# Tuning a minibinder against a DprA winged helix domain

The target was the DprA winged helix domain-containing protein from Acidithiobacillus.

Target sequence: MNKLAAQDRDRILQCLHTMPMTVAQISQQLHLSTARVSGIVQILKSEGLIHAPRCTTGPRGKPVNLWEIHPSLKSPE

Starting binder: SEEIEKELEEIIEEEISKLPDEDDKSFAQAWGIYFVEEVLKSLGKGERDGGYKVLNKLRNLLKNTDDEELKNDIKTSIKVFSEAVKKVEERLLQ

Predicted starting complex, target first:
Amino acid sequence: MNKLAAQDRDRILQCLHTMPMTVAQISQQLHLSTARVSGIVQILKSEGLIHAPRCTTGPRGKPVNLWEIHPSLKSPE
Amino acid sequence: SEEIEKELEEIIEEEISKLPDEDDKSFAQAWGIYFVEEVLKSLGKGERDGGYKVLNKLRNLLKNTDDEELKNDIKTSIKVFSEAVKKVEERLLQ
């Protein structure tokens, strides 16, 4: 099992359990490149663990995905 | 097992190292780790389609993505992992 991928995957999920975030916000908080975060976010999306039902305004005014834990996986608390 | 995991990691690193851009490498490296996990999982079930499952996920993501930069990252990864699947079949599954 590859320890690096599991670590970053868990860290990203932990961020999203706290609040919805963009790739840029996750990148800044975890000190990971946006390309790496984007890659992992797409894996998590492909596994049905996260989704982006809405967008927010990015730094240049363009809409960017606001990622959040998929509702079927949220704890009742 | 451990020998197979090392060879998978070497195949992935070989293909990713051919990419000219560090951002392309970083995206593909995340998917490379996932690829190794999926191939090992499939082999543990006696299946040989783990690499194709990863390619199918990437193709579905590409189909559902409108962002041009993200599309390019996914397309690049499909090329990388198509070659990786060929090498897995040649070196590990024969």
């Amino acid at each position: 099992m590859n320890k690096l991928a599991a670590q970053d995957r868990d860290r990203i999920l932990q961020c999203l359990h706290t609040m919805p975030m963009t790739v840029a916000q996750i990148s800044q908080q975890l000190h990971l490149s946006t390309a790496r975060v984007s890659g992992i976010v797409q894996i998590l999306k492909s596994e049905g663990l996260i989704h982006a039902p809405r967008c927010t305004t990015g730094p240049r005014g363009k809409p960017v995905n606001l990622w959040e834990i998929h509702p079927s996986l949220k704890s009742p608390e | 097992s451990e020998e197979i995991e090392k060879e998978l990691e070497e195949i992935i690193e070989e293909e990713i190292s051919k990419l000219p851009d560090e951002d392309d490498k970083s995206f593909a490296q995340a998917w490379g780790i996932y690829f190794v996990e999926e191939v090992l999982k499939s082999l543990g079930k006696g299946e040989r389609d783990g690499g194709y499952k990863v390619l199918n996920k990437l193709r579905n993501l590409l189909k559902n993505t409108d962002d041009e930069e993200l599309k390019n990252d996914i397309k690049t990864s499909i090329k990388v992992f198509s070659e990786a699947v060929k090498k897995v079949e040649e070196r590990l599954l024969q």

All structures and binding effects described here were computed rather than measured.

## Round 1: L61H

Versus the starting design, the L61H variant was predicted to be a far weaker binder. L61, on the binder's third helix, had rested against target residues Q42, K45 and S46. With histidine, no reliable bound arrangement emerged. A polar ring may have been a poor substitute for leucine's branched hydrocarbon.

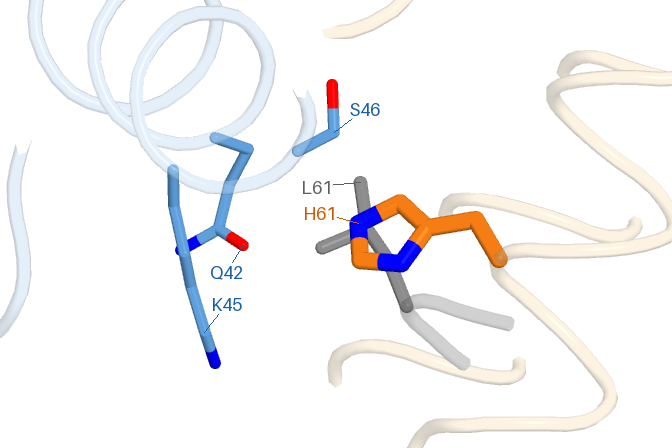
L61H beside target Q42, K45 and S46, with the old side chain in gray, the new one in orange and target residues in blue. The close-ups each come from a single predicted structure, whose polar contacts are dashed; only those that persist from model to model count as bonds in the text.

## Round 2: L61M

With L61M, predicted affinity fell sharply relative to the working design, still the starting sequence. Methionine is hydrophobic too, yet the binder could not be placed with confidence. Together with round 1, this suggested that packing against target Q42, K45 and S46 depended on leucine's particular shape.

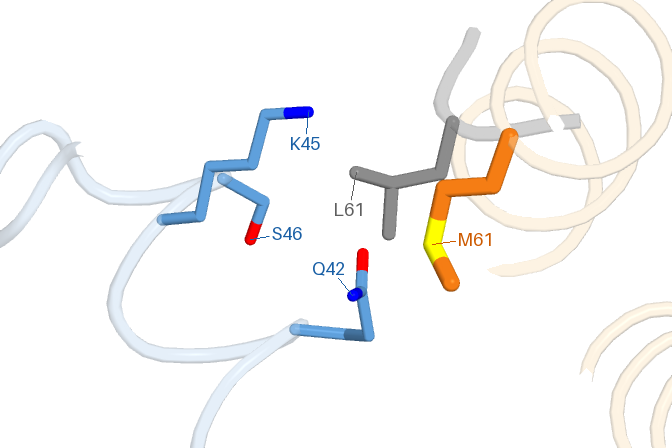
L61M with target Q42, K45 and S46.

## Round 3: Y34R

Y34R left modelled affinity greatly diminished. On binder helix 2, Y34 had packed against target I43 and E47 and hydrogen-bonded to E47. Arginine could in principle pair with that glutamate, but no convincing complex formed, perhaps because it could not replace the ring's packing.

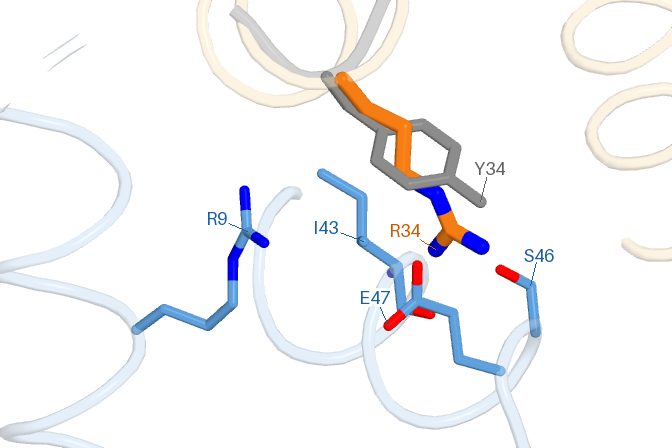
Y34R overlaid on the earlier pose, near target R9, I43, S46 and E47.

## Round 4: F27L/K57R

F27L/K57R was computed to be strongly affinity-reducing. Binder F27 had covered target S38, G39 and Q42, while binder K57 had touched target S46 and hydrogen-bonded to its backbone. The variant had no dependable pose, and the loss could not be assigned to either mutation alone.

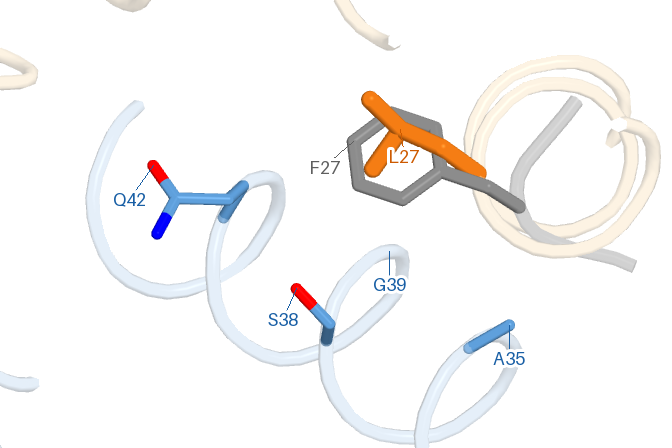
F27L overlaid on the earlier pose, near target S38, G39 and Q42.

## Round 5: D23I/A30H

The predicted effect of D23I/A30H on binding was severely detrimental. Binder D23 had sat against target A35, and binder A30 against target G39. Glycine lets a neighboring helix come very close, so histidine may have been too bulky, but there was no trustworthy complex to check, and D23I could also have contributed.

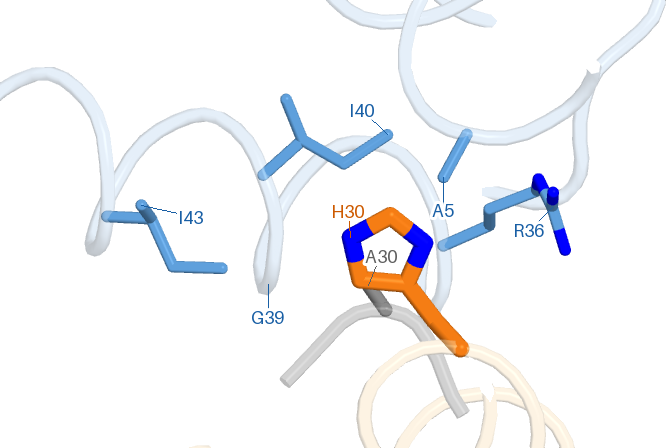
A30H among target R36, G39, I40 and I43.

## Round 6: E38D

E38D was predicted to be highly unfavorable for binding. Binder E38 had lain near the like-charged target E47, so a shorter side chain might have eased repulsion. Instead, the binder's placement became uncertain, a result the contacts did not explain.

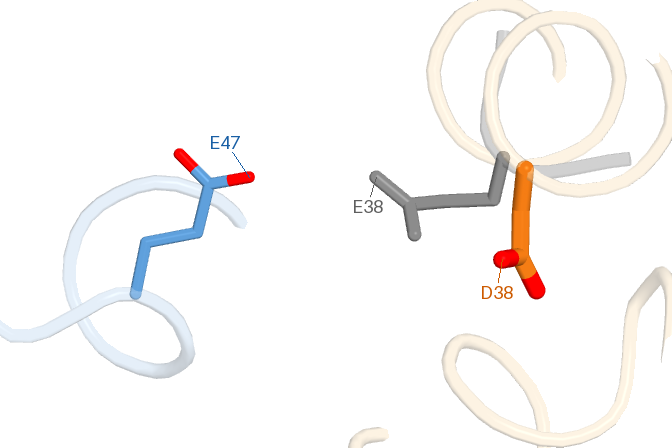
E38D superimposed on the earlier pose, beside target E47.

## Round 7: A30N

Compared with the working design, A30N was expected to bind much more weakly. No clear binding mode remained once the methyl group facing target G39 became a larger, polar amide. This time position 30 changed alone, supporting the idea that space there was tight.

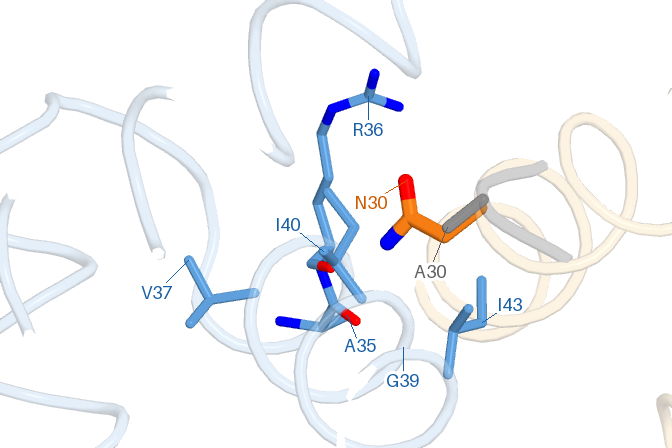
A30N overlaid on the earlier pose, near target R36, G39 and I43.

## Round 8: I33V/L70V

I33V/L70V raised predicted affinity substantially and became the working design. On binder helix 2, V33 kept isoleucine's contact with target A5 but exchanged target N2 for M1. On helix 4, V70 met target Q42, as leucine had. The smaller side chains may have let the surfaces settle together better, though neither mutation was tried alone.

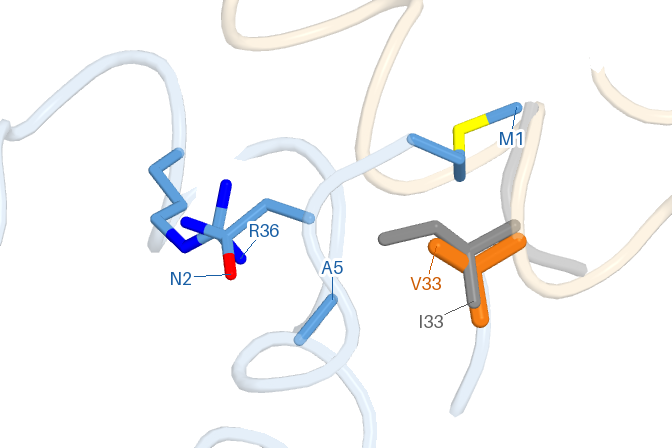
I33V with target M1, N2, A5 and R36.

## Round 9: S26V/F27L

After S26V/F27L, computed affinity was far below that of the new working design. Binder S26 had lain against target A35 and R36, next to the patch covered by binder F27. The variant lacked a credible pose, as in round 4. That made the shared F27L a suspect, without isolating it.

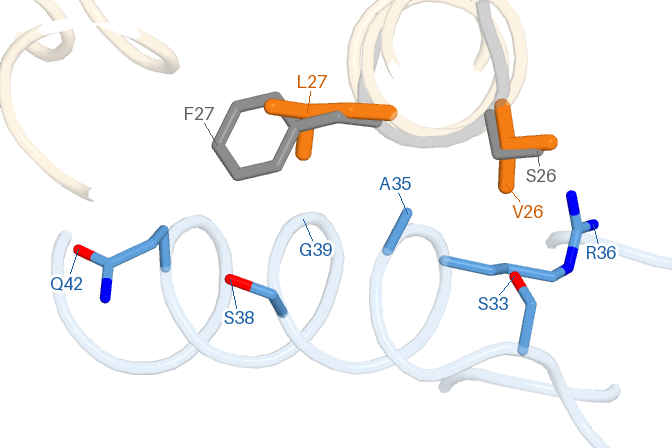
S26V/F27L overlaid on the earlier pose, near target A35, R36, G39 and Q42.

## Round 10: S26D

S26D was predicted to be affinity-enhancing and was carried forward. Aspartate preserved the packing against target A35 and R36 and added a hydrogen bond to S33, in a target loop. That bond plausibly explained the gain. A negative charge may also have suited the neighborhood of R36, although no salt bridge appeared.

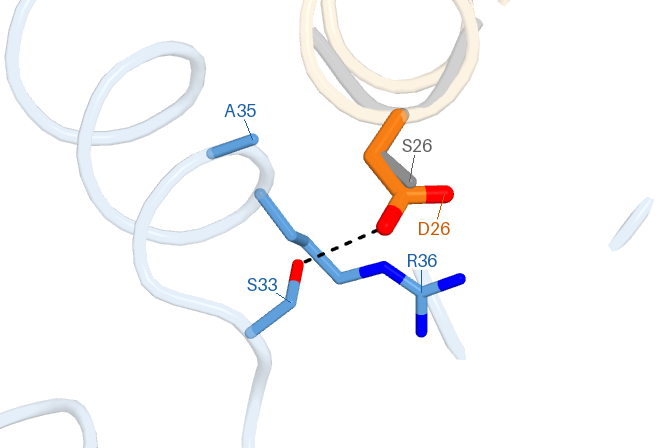
S26D with target S33, A35 and R36.

## Round 11: F27Y

F27Y had a strongly detrimental effect on modelled binding. Tyrosine still reached target S38 and G39 but lost Q42, and the binder shifted. Binder D26 stopped packing against target A35 and R36, and binder W31 lost its hydrogen bond to the target's G39 backbone. Apparently the added hydroxyl could not fit without disturbing the neighbors.

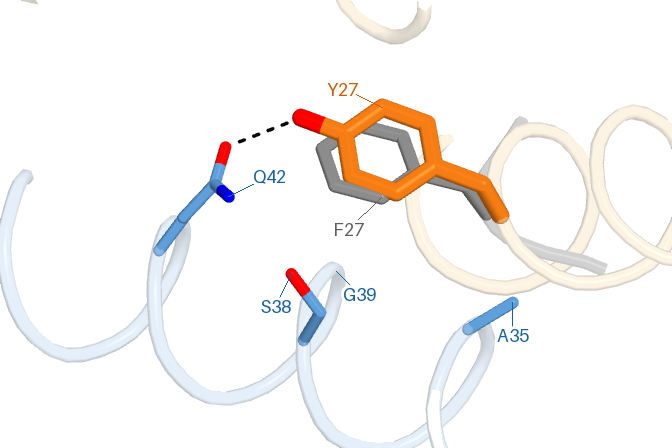
F27Y with target A35, S38, G39 and Q42.

## Round 12: Y34L/E37D

Y34L/E37D was unfavorable for predicted binding. Binder L34 still touched target I43 but gave up tyrosine's packing and hydrogen bond with E47, while binder position 37 lost its faint contact with target A6. Elsewhere, binder E9 left target M1, and binder E38 was no longer near target E47. Any relief from repulsion seemingly failed to offset the losses.

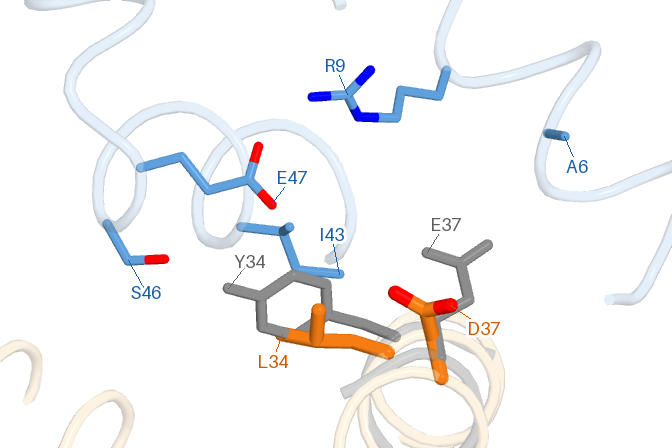
Y34L/E37D with target A6, R9, I43 and E47.

## Round 13: E37R

The E37R variant was predicted to bind about as well as the working design and was not kept. Arginine formed a salt bridge with target E47 but also approached the positively charged target R9. Binder K57 gained a hydrogen bond to the target's S46 backbone, while binder Y34 lost its bond to E47. The gains and costs appeared to cancel.

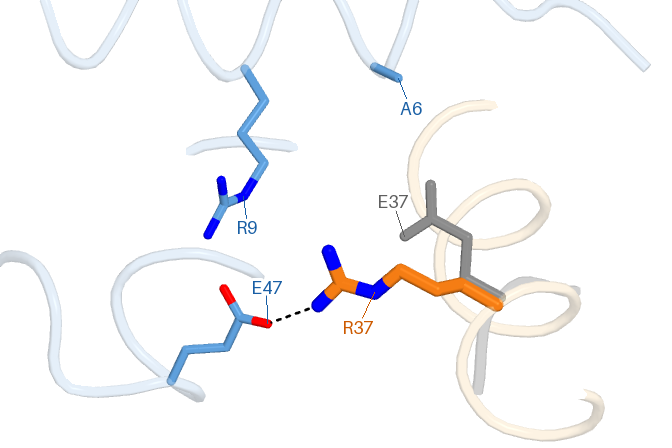
E37R with target A6, R9 and E47.

## Round 14: K57Q

K57Q lowered expected affinity drastically. In the working design, K57 lay against target S46 and formed a salt bridge with target E47. The shorter, neutral glutamine made no lasting contact, and binder Y34 also lost its hydrogen bond to E47. Lysine may have both paired with that glutamate and positioned it for the tyrosine.

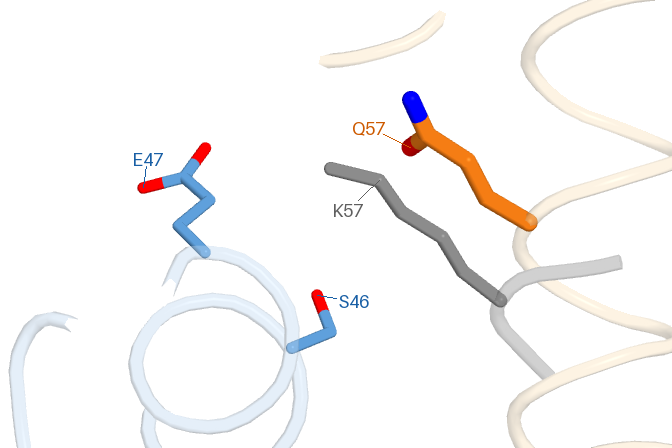
K57Q with target S46 and E47.

## Round 15: D26A/F27M

Predicted affinity was greatly diminished by D26A/F27M, and the bound geometry was unresolved. Alanine could not supply aspartate's hydrogen bond to target S33, and methionine offered no flat ring to cover target S38, G39 and Q42. Either change, or both, could have been responsible.

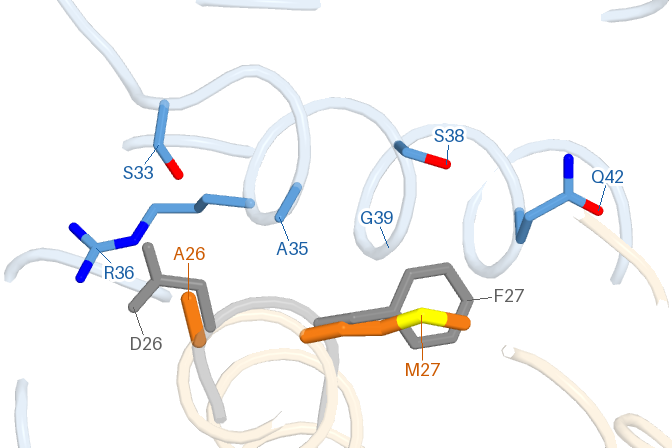
D26A/F27M superimposed on the earlier pose, near target S33, A35, G39 and Q42.

## Round 16: F27H

F27H was modelled as strongly affinity-reducing. Histidine hydrogen-bonded to target Q42 and touched A35, but left S38 and G39. Binder W31 lost both its packing and its hydrogen bond at target G39, and binder D26 came off target A35. The new polar contact was apparently a poor trade for the close fit around the glycine.

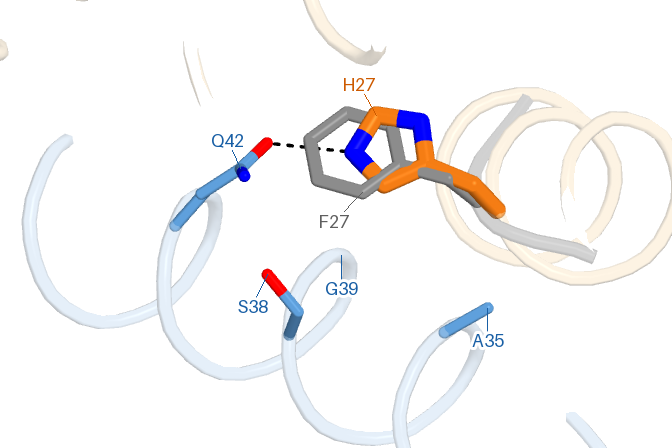
F27H with target A35, S38, G39 and Q42.

## Round 17: A30S

The computed effect of A30S on binding was detrimental. Serine kept the contact with target G39 and even added a hydrogen bond to the target's R36 backbone, so the contacts alone did not account for the decline. Burying a hydroxyl in this narrow space may have cost more than the bond returned.

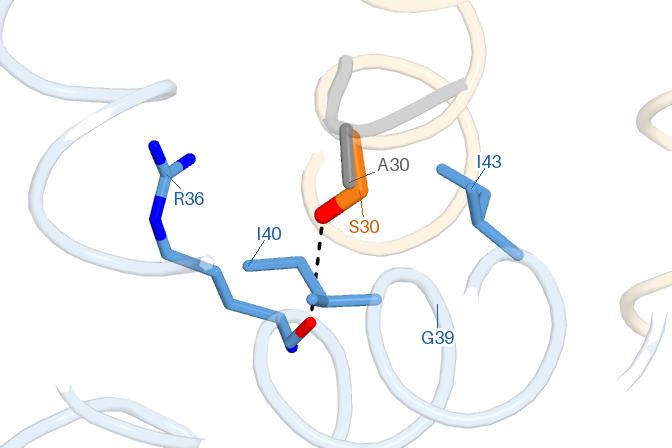
A30S with target R36, G39, I40 and I43.

## Round 18: K57H/I74Y

K57H/I74Y was predicted to be very unfavorable for binding, and it yielded no well-defined complex. Histidine, short and mostly uncharged, was unlikely to maintain the salt bridge to target E47. On binder helix 4, I74 had only grazed target Q42, and a tyrosine there may have added crowding. The two effects could not be separated.

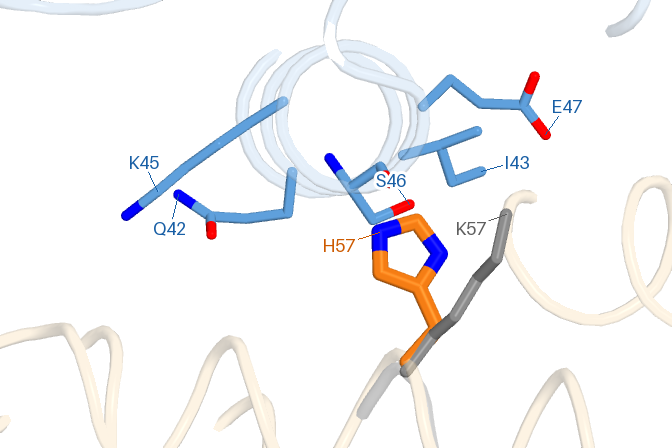
K57H overlaid on the earlier pose, near target Q42, S46 and E47.

## Round 19: Q29N

Versus the working design, Q29N was predicted to be the stronger binder, and it was kept. Binder Q29 had brushed target R36, whereas N29 lightly touched M1, N2 and R36. Binder E5 and E9 gained salt bridges with target K3, while binder A30 stopped packing against target G39. The benefit was probably indirect, arising from a better fit between binder helix 1 and the target's N-terminus.

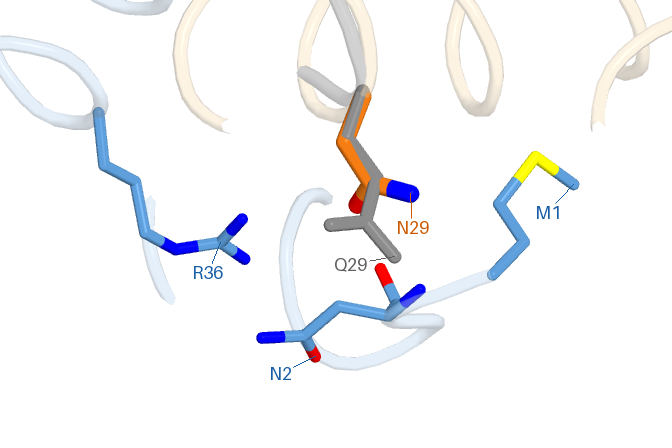
Q29N with target M1, N2 and R36.

## The final design

The best design combined S26D/Q29N/I33V/L70V. It had a confidently modelled interface and was predicted to bind far better than the starting sequence.

Final binder: SEEIEKELEEIIEEEISKLPDEDDKDFANAWGVYFVEEVLKSLGKGERDGGYKVLNKLRNLLKNTDDEEVKNDIKTSIKVFSEAVKKVEERLLQ

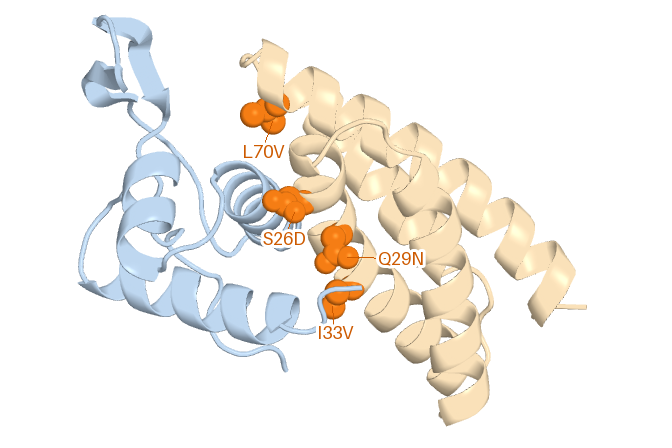
The final complex, with the target in pale blue, the binder in pale orange and side chains that differ from the start as orange spheres.

## What this target wants from a binder

The predictions favored a close fit along the target helix running from A35 to E47. Around target G39, that meant binder F27 and W31, with a small, nonpolar alanine at position 30. Toward the end of that helix, they favored binder Y34 for packing and hydrogen bonding, K57 for its salt bridge to target E47, and L61 against target Q42, K45 and S46.

At the edges, the predictions preferred aspartate at binder position 26 to reach target S33, asparagine at 29, and valines at 33 and 70, tested only as a pair. In the final model, binder E9, I12, E13, V33 and V36 surrounded target M1. Binder E5 and E9 paired with target K3, and binder E37 with target R9.

The changes to avoid, by these predictions, were larger or polar residues at binder position 30, polar rings at 27, loss of the tyrosine at 34 or the lysine at 57, and even the mild-looking L61M and E38D. A new hydrogen bond was no guarantee of a predicted gain, particularly in the tight region around target G39.